Scientist: Which surface does this nanobody cover on its target, a glutaredoxin domain-containing protein from an Oscillospiraceae bacterium?

Target: MRKIVLYGTPTCGDCPPVKEALTQAGVTFAFVDVCESVGSLKKYLKIRDTAESHAMVREKHSVGIPTIVIDGEVILVNGPDHVKELVETYKLLEE

Starting nanobody: QVQLVESGGGLVQPGGSLRLSCVDSRSNFKGYQVNWYRQAPGKERELVAALISSRYTDYADSVKGRFTISRDNAKNTVYLQMRDLKPEDTAVYYCNLAIYYSSSDNPWGQGTQVTVSS

Backbone model:
Amino acid sequence: MRKIVLYGTPTCGDCPPVKEALTQAGVTFAFVDVCESVGSLKKYLKIRDTAESHAMVREKHSVGIPTIVIDGEVILVNGPDHVKELVETYKLLEE
Amino acid sequence: QVQLVESGGGLVQPGGSLRLSCVDSRSNFKGYQVNWYRQAPGKERELVAALISSRYTDYADSVKGRFTISRDNAKNTVYLQMRDLKPEDTAVYYCNLAIYYSSSDNPWGQGTQVTVSS
Repeated sequence: MRKIVLYGTPTCGDCPPVKEALTQAGVTFAFVDVCESVGSLKKYLKIRDTAESHAMVREKHSVGIPTIVIDGEVILVNGPDHVKELVETYKLLEE
Repeated sequence: QVQLVESGGGLVQPGGSLRLSCVDSRSNFKGYQVNWYRQAPGKERELVAALISSRYTDYADSVKGRFTISRDNAKNTVYLQMRDLKPEDTAVYYCNLAIYYSSSDNPWGQGTQVTVSS
């Protein structure tokens, strides 16, 4: 079973469409609400502060969500169309 | 060991244009985020452009409106189109995949020199 984690929060305008797109594609994933607790926020910030995918996020002082982690690989996600690309690129539905 | 190869640099007058190319020896980097960086002598390497997905790009404020990052999937090539070049754009330009955590897995290449002088 591949480990897929989506970091975001329900009140982020970009996060619900991405979460819905993953669900409709049939991807099994865990959702971490980065605003739910200090612990969840710290877990996300470790990613955001170091990942190369988030270099522009750090430069512009933005939050950088939604973010998906696929088998330890960190990916900044931009919209539901990007989810379709990720399903193909990372073969998220292969048996 | 995988390494992106940059090309297309050169000497250009202020106001001029160049198109840089970024080619991955791997045949399949479609869908991966690619970042363009630059480093001027004596300065830290800085991010200038990001191709986050096929439909989403982002830019440092200093180059926004002048630089365009794009991808040609048929050629497995990412481009940085630079327009209205200024002396402060003088640097060695690098591209890198934004998904590797180790320099040994995705080391920086030699880059391509861009020189803007009057």

Colleague: It covers a strand from Glu73 to Leu76, a helix from Asp81 to Tyr90 and the stretch from Glu52 to Lys60, mixing acidic and hydrophobic side chains. All structures and binding effects here are computed, not measured. Numbering is sequential along each chain, with no antibody scheme.

Scientist: Take each trial against the parent, the best binder so far. What does K30N/R55N/Y56P/Y100N do?

Colleague: Binder Arg55 forms a salt bridge with target Asp81 and Tyr56 rests on target Asn78, while Lys30 and Tyr100 graze target Thr89 and Glu52. Predicted binding is much weaker. No reliable pose emerges, and although losing the bridge may contribute, no single edit can be blamed.

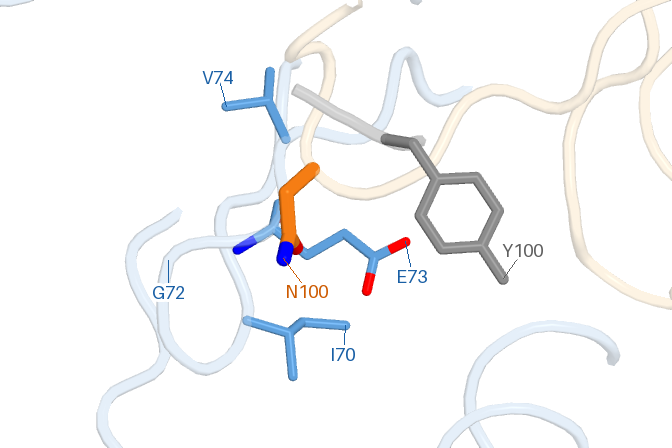
Y100N near target Ile70, Gly72, Glu73 and Val74, with the old side chain gray, the new one orange and target residues blue. Throughout, dashed lines are the polar contacts of just the one model drawn; the text follows the consensus of the predictions, so the two can differ.

Scientist: And S103G?

Colleague: Binder Ser103, in CDR3, has no lasting target contact. The edit is predicted to be severely damaging, leaving the placement uncertain. Contacts don't explain this, though glycine might loosen the loop.

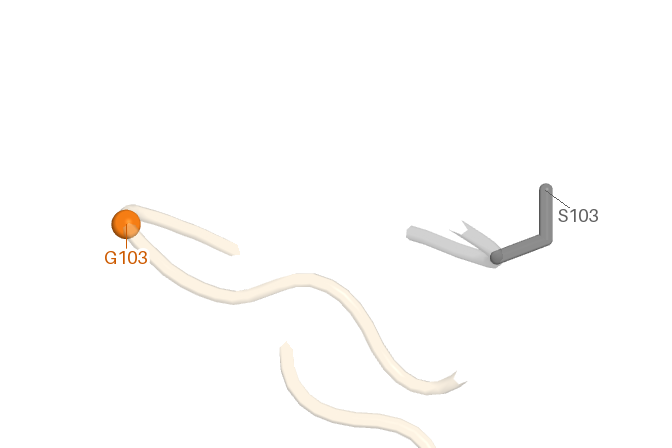
S103G, with no target residue close enough to draw.

Scientist: What about A50N/S54T/Y59F/Y101L?

Colleague: Binder Ser54 hydrogen-bonds to target Glu85, as the Tyr59 backbone does to target Lys60. Ala50 grazes target Met56, and Tyr101 lies against target Val74. The variant greatly underperforms in silico, and without a dependable pose the cause is unresolved.

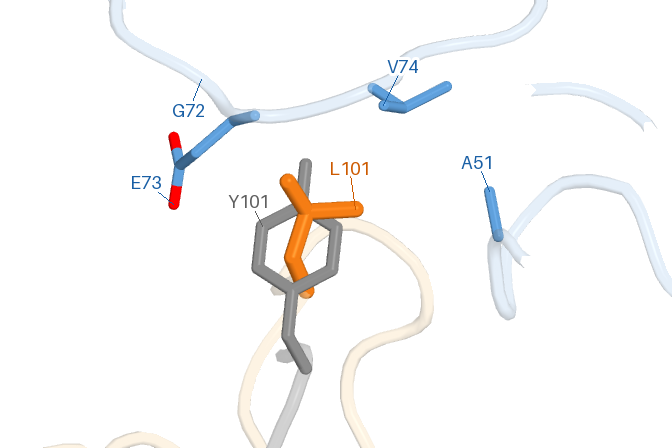
Y101L near target Ala51, Gly72, Glu73 and Val74.

Scientist: How does T57S fare?

Colleague: Binder Thr57, in CDR2, makes no persistent contact. The edit is expected to enhance affinity and joins the parent. Serine makes none either, so contacts leave the gain unexplained.

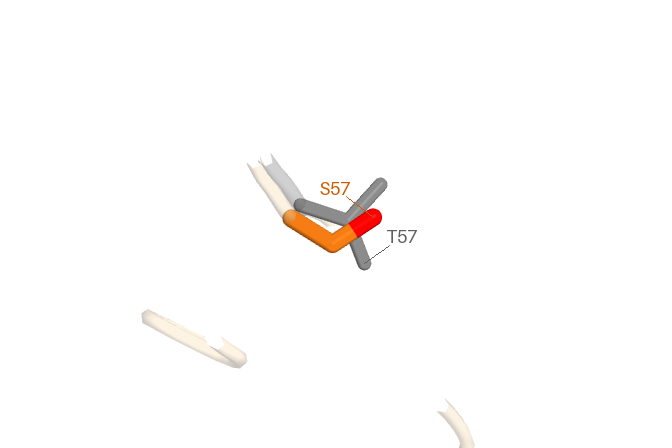
T57S, with no target residue nearby.

Scientist: And I99A?

Colleague: Binder Ile99, in CDR3, leans on target Glu73. The modelled interaction gets much weaker, with no trustworthy pose. This version of the loop may need the larger side chain for support.

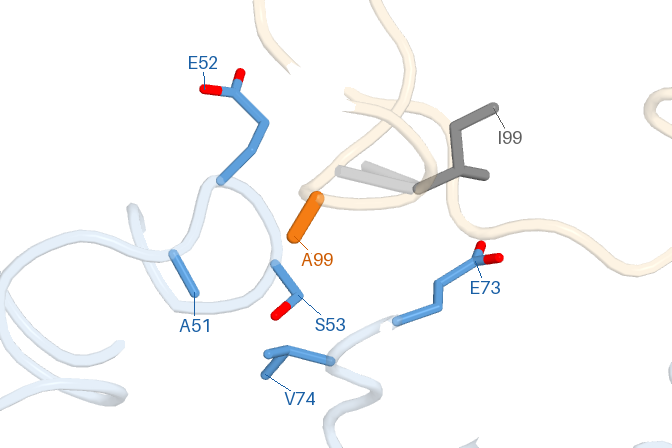
I99A near target Glu52, Ser53, Glu73 and Val74.

Scientist: What happens with Y32S?

Colleague: Binder Tyr32, in CDR1, sits against target Thr89 and Tyr90. The edit is expected to reduce affinity. Serine only brushes Tyr90, probably being too small and polar to cover this patch, and binder Tyr101 loses target Val74.

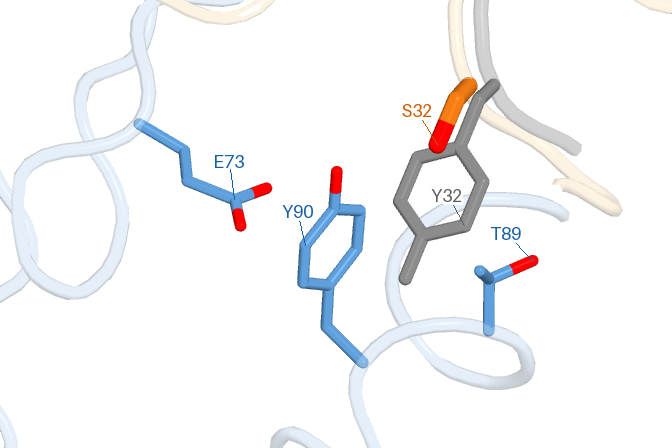
Y32S beside target Glu73, Thr89 and Tyr90.

Scientist: And G31V?

Colleague: Binder Gly31, in CDR1, lightly touches target Thr89. Predicted binding is weaker. Valine finds no steady partner, and binder Tyr101 again leaves target Val74. A branched residue may restrict the loop's shape.

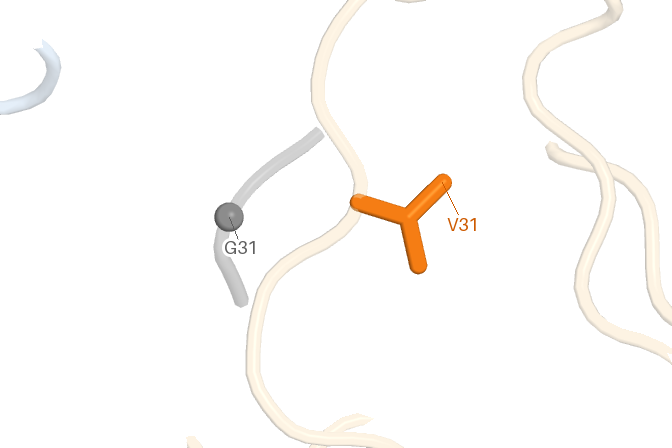
G31V, with no target residue in range.

Scientist: What of N35A/A50H/I52L/S54A?

Colleague: Binder Asn35 hydrogen-bonds to the backbone of target Glu52, and Ser54 to target Glu85. Binder Ile52 meets target Leu76, and Ala50 grazes target Met56. The set is predicted to be highly damaging. No clear pose results, perhaps through lost hydrogen bonds or crowding by histidine.

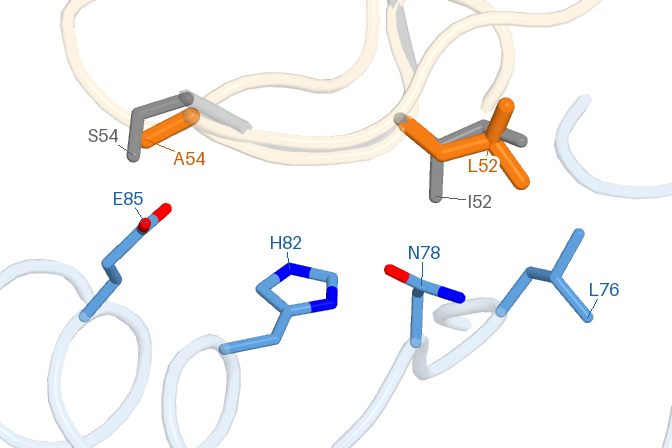
I52L/S54A near target Leu76, Asn78, His82 and Glu85.

Scientist: How about Y32I?

Colleague: The parent's Tyr32 covers target Thr89 and Tyr90. This variant outperforms it in silico and becomes the parent. Isoleucine keeps both contacts, while binder Lys30 gains packing against target Glu85 and the Gly31 backbone hydrogen-bonds to target His82. A compact hydrophobic side chain seems to let CDR1 settle against the helix.

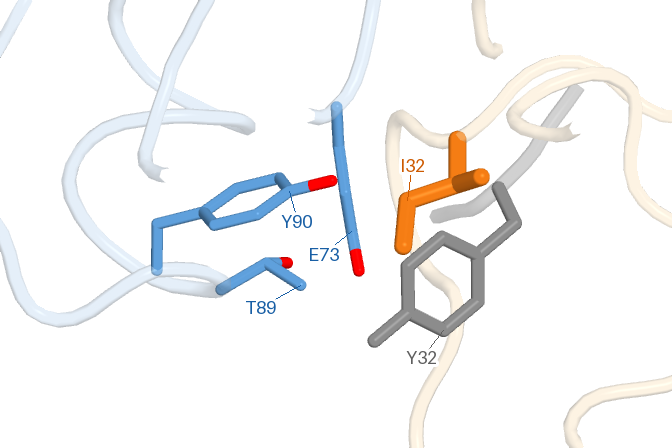
Y32I beside target Glu73, Thr89 and Tyr90.

Scientist: And Y100F?

Colleague: In this parent, binder Tyr100 and target Glu52 share a backbone hydrogen bond. Predicted binding is far weaker, and the pose is uncertain. Only a side-chain hydroxyl is removed, so that bond offers no direct explanation.

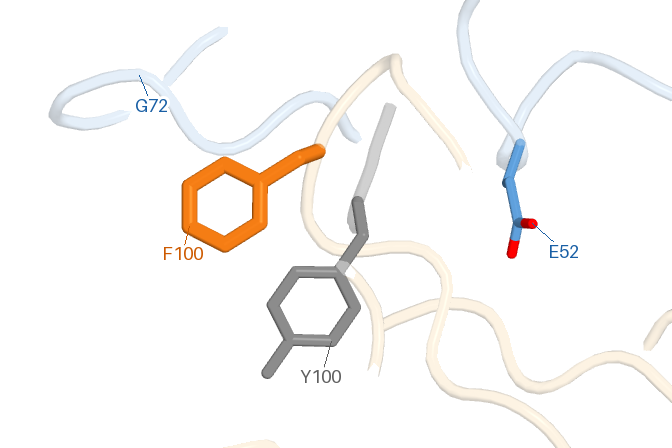
Y100F near target Glu52 and Gly72.

Scientist: What does G31R do?

Colleague: Binder Gly31 now bonds through its backbone to target His82. The edit is expected to reduce affinity sharply. There is no convincing pose, possibly because the close approach leaves no room for a side chain.

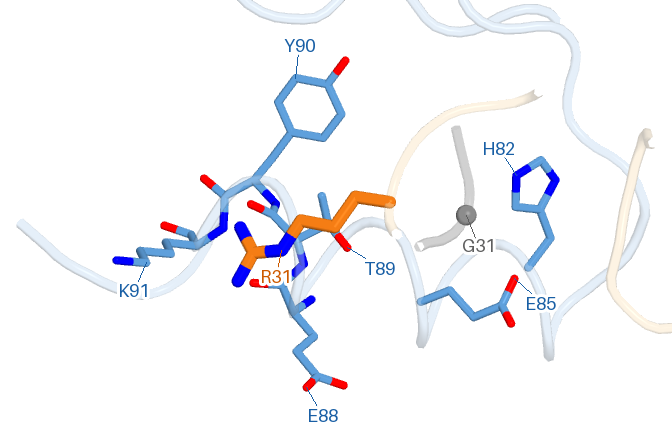
G31R near target His82, Glu85, Glu88, Thr89 and Tyr90.

Scientist: And I99A/Y100R/Y101I/D105S?

Colleague: In CDR3, Ile99 contacts target Glu73, Tyr100 the backbone of target Glu52, and Tyr101 target Val74, while Asp105 has no steady partner. The combination is predicted to be advantageous and is carried forward.

Arg100 packs against target Glu73, forms a salt bridge with it, and makes backbone hydrogen bonds to it and target Tyr90. Ile101 reaches target Thr89, Ala99 only skims the surface, and binder Asn35 loses its bond to target Glu52. The loop seems to reseat, which could explain why it now accepts alanine. A more positive loop plausibly suits this acidic surface, but the trial isolates no edit.

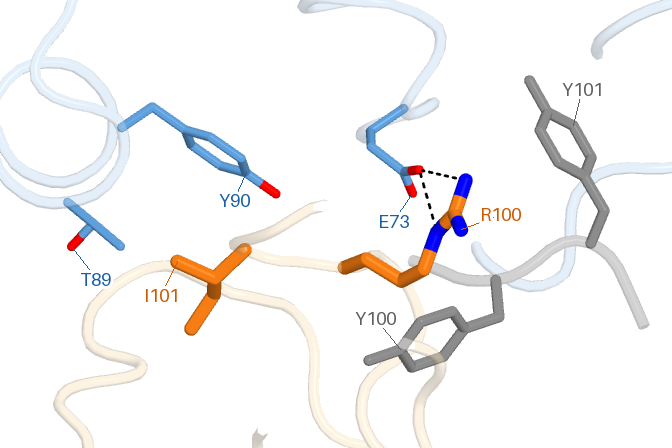
Y100R/Y101I beside target Glu73, Thr89 and Tyr90.

Scientist: What about S53D/D58Y/A98M/R100M?

Colleague: Binder Ser53 touches target His82, and Ala98 touches target Glu52 and Ser53. Asp58 rests on target Met56 and pairs with target Lys60, while Arg100 pairs with target Glu73. The modelled interaction gets far weaker, with no reliable placement. Removing salt bridges and adding negative charge near an acidic helix could both contribute.

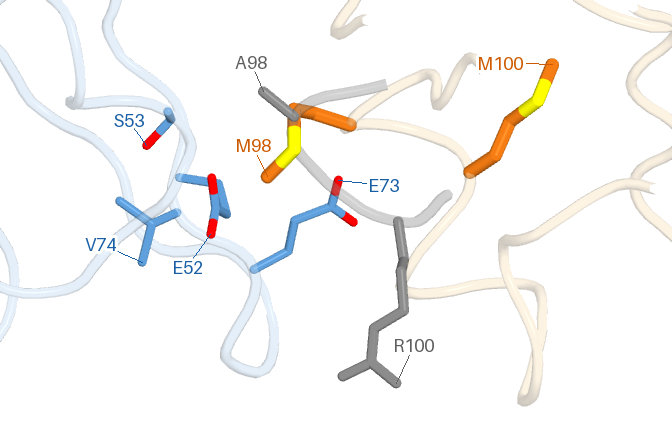
A98M/R100M near target Glu52, Ser53, Glu73 and Val74.

Scientist: And N28S?

Colleague: Binder Asn28, in CDR1, just reaches target Thr89. The edit is predicted to be tolerated, with essentially no change, and the parent stays. Serine loses that touch, suggesting it matters little.

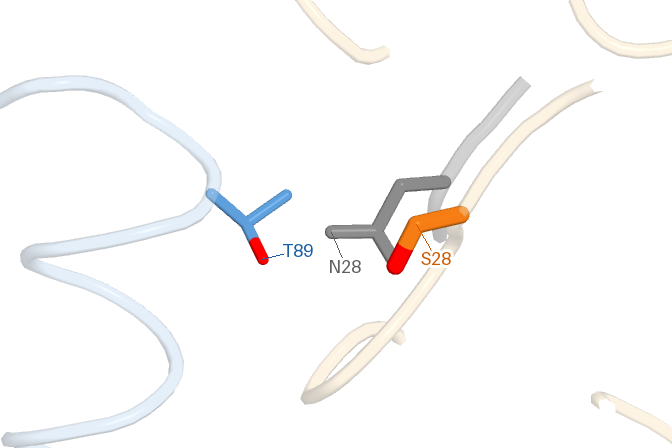
N28S near target Thr89.

Scientist: How does R100F fare?

Colleague: Binder Arg100 has its salt bridge to target Glu73, plus packing and backbone bonds. The variant underperforms in silico. Phenylalanine keeps the packing and backbone bonds but lacks the bridge, and binder Ile101 loses target Thr89. The charge therefore probably helps.

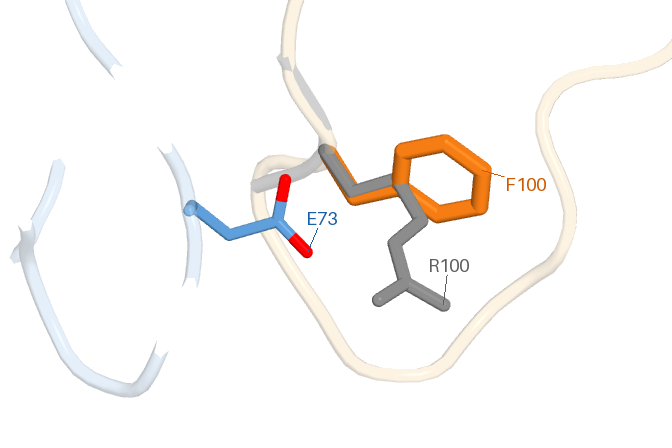
R100F beside target Glu73.

Scientist: And I32Y?

Colleague: Binder Ile32 lies on target Thr89 and Tyr90. Restoring tyrosine is predicted to be strongly damaging. Those contacts persist, and binder Ser54 gains a backbone bond to target Glu85, but binder Lys30 and Gly31 lose their hold on target Glu85, Thr89 and His82. The larger ring may displace its neighbors.

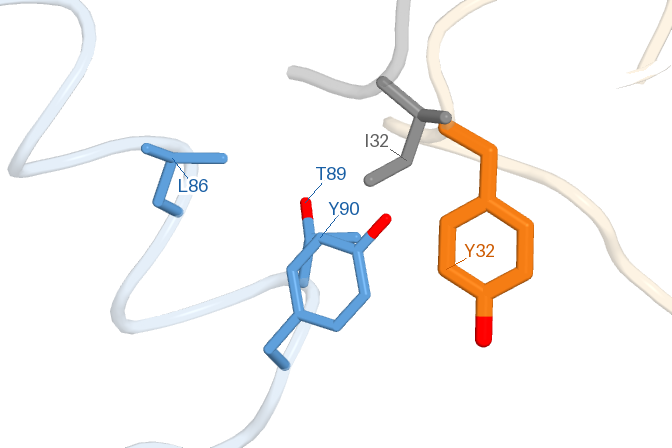
I32Y beside target Leu86, Thr89 and Tyr90.

Scientist: What happens with A99V?

Colleague: Binder Ala99 brushes target Glu73, Val74, Ile75 and Tyr90. Predicted binding is weaker. Valine packs against Glu73 and gains a backbone bond with Val74, but binder Arg100 loses its bond to target Tyr90, and Ile101 leaves target Thr89. The local gain apparently shifts the rest of the loop.

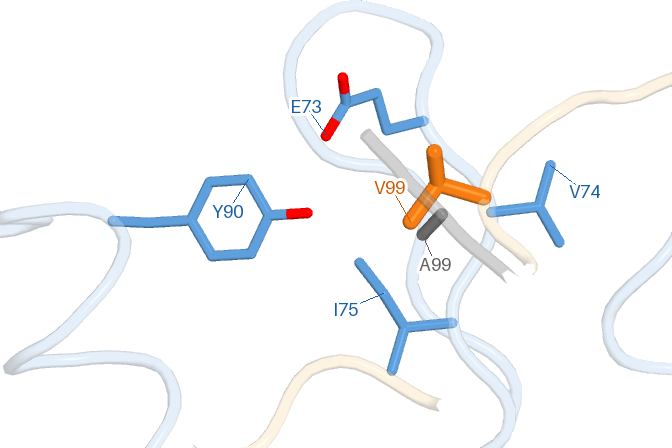
A99V among target Glu73, Val74, Ile75 and Tyr90.

Scientist: And G31L?

Colleague: Binder Gly31 has its backbone bond to target His82. The modelled interaction gets much weaker. Leucine finds no stable contact, binder Lys30 loses target Glu85 and Thr89, and Gln33 loses its bond to target Ser53. New contacts from binder Asn35 to target Glu52 and Ala50 to target Met56 don't compensate. Glycine's size or backbone freedom seems important here.

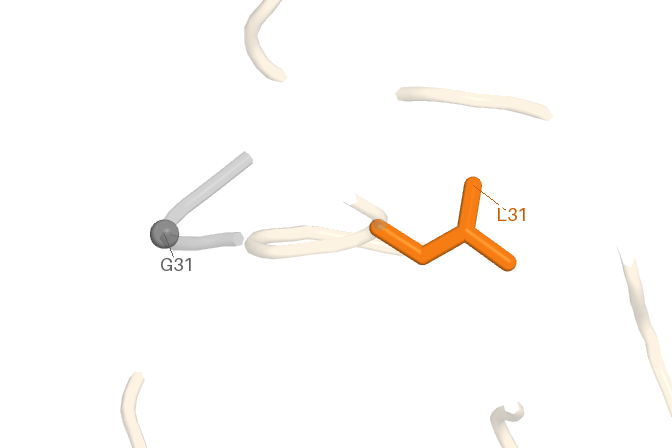
G31L, with no target residue near enough to show.

Scientist: Which design is best overall?

Colleague: The one carrying Y32I/T57S/I99A/Y100R/Y101I/D105S. Its predicted binding is far stronger than the starting design's, and its interface is modelled with confidence.

Final nanobody: QVQLVESGGGLVQPGGSLRLSCVDSRSNFKGIQVNWYRQAPGKERELVAALISSRYSDYADSVKGRFTISRDNAKNTVYLQMRDLKPEDTAVYYCNLAARISSSSNPWGQGTQVTVSS

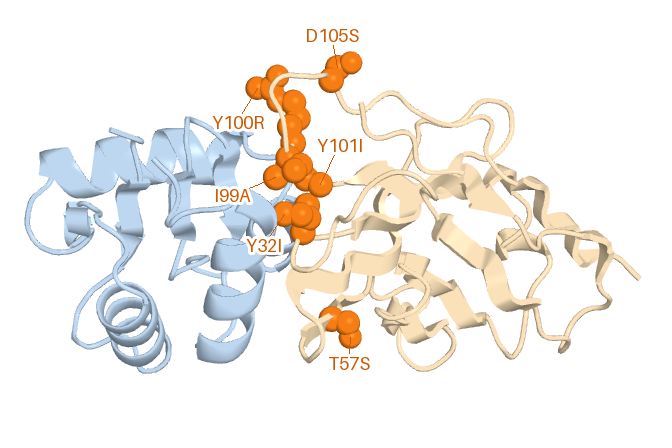
The whole final complex, with the target pale blue, the binder pale orange and side chains that differ from the start as orange spheres.

Scientist: So what does this target want from a binder?

Colleague: Against the target helix bearing His82, Thr89 and Tyr90, the predictions favor glycine at binder position 31 and a compact hydrophobic residue, isoleucine, at 32. In CDR3 they favor a positive Arg100 facing target Glu73, flanked by a small Ala99 and by Ile101, which is never tested alone.

The modelled interface also retains binder Arg55 and Asp58 opposite target Asp81 and Lys60, hydrophobic Leu47 and Ile52 on target Met56 and Leu76, and Tyr37 hydrogen-bonded to target Glu52, though their individual worth is unknown.

The predictions disfavor bulk at binder position 31, serine or tyrosine at 32, loss of the charge at 100 and, at least in the starting loop, glycine at 103. They also argue against gaining a contact at one position at the expense of those its neighbors make.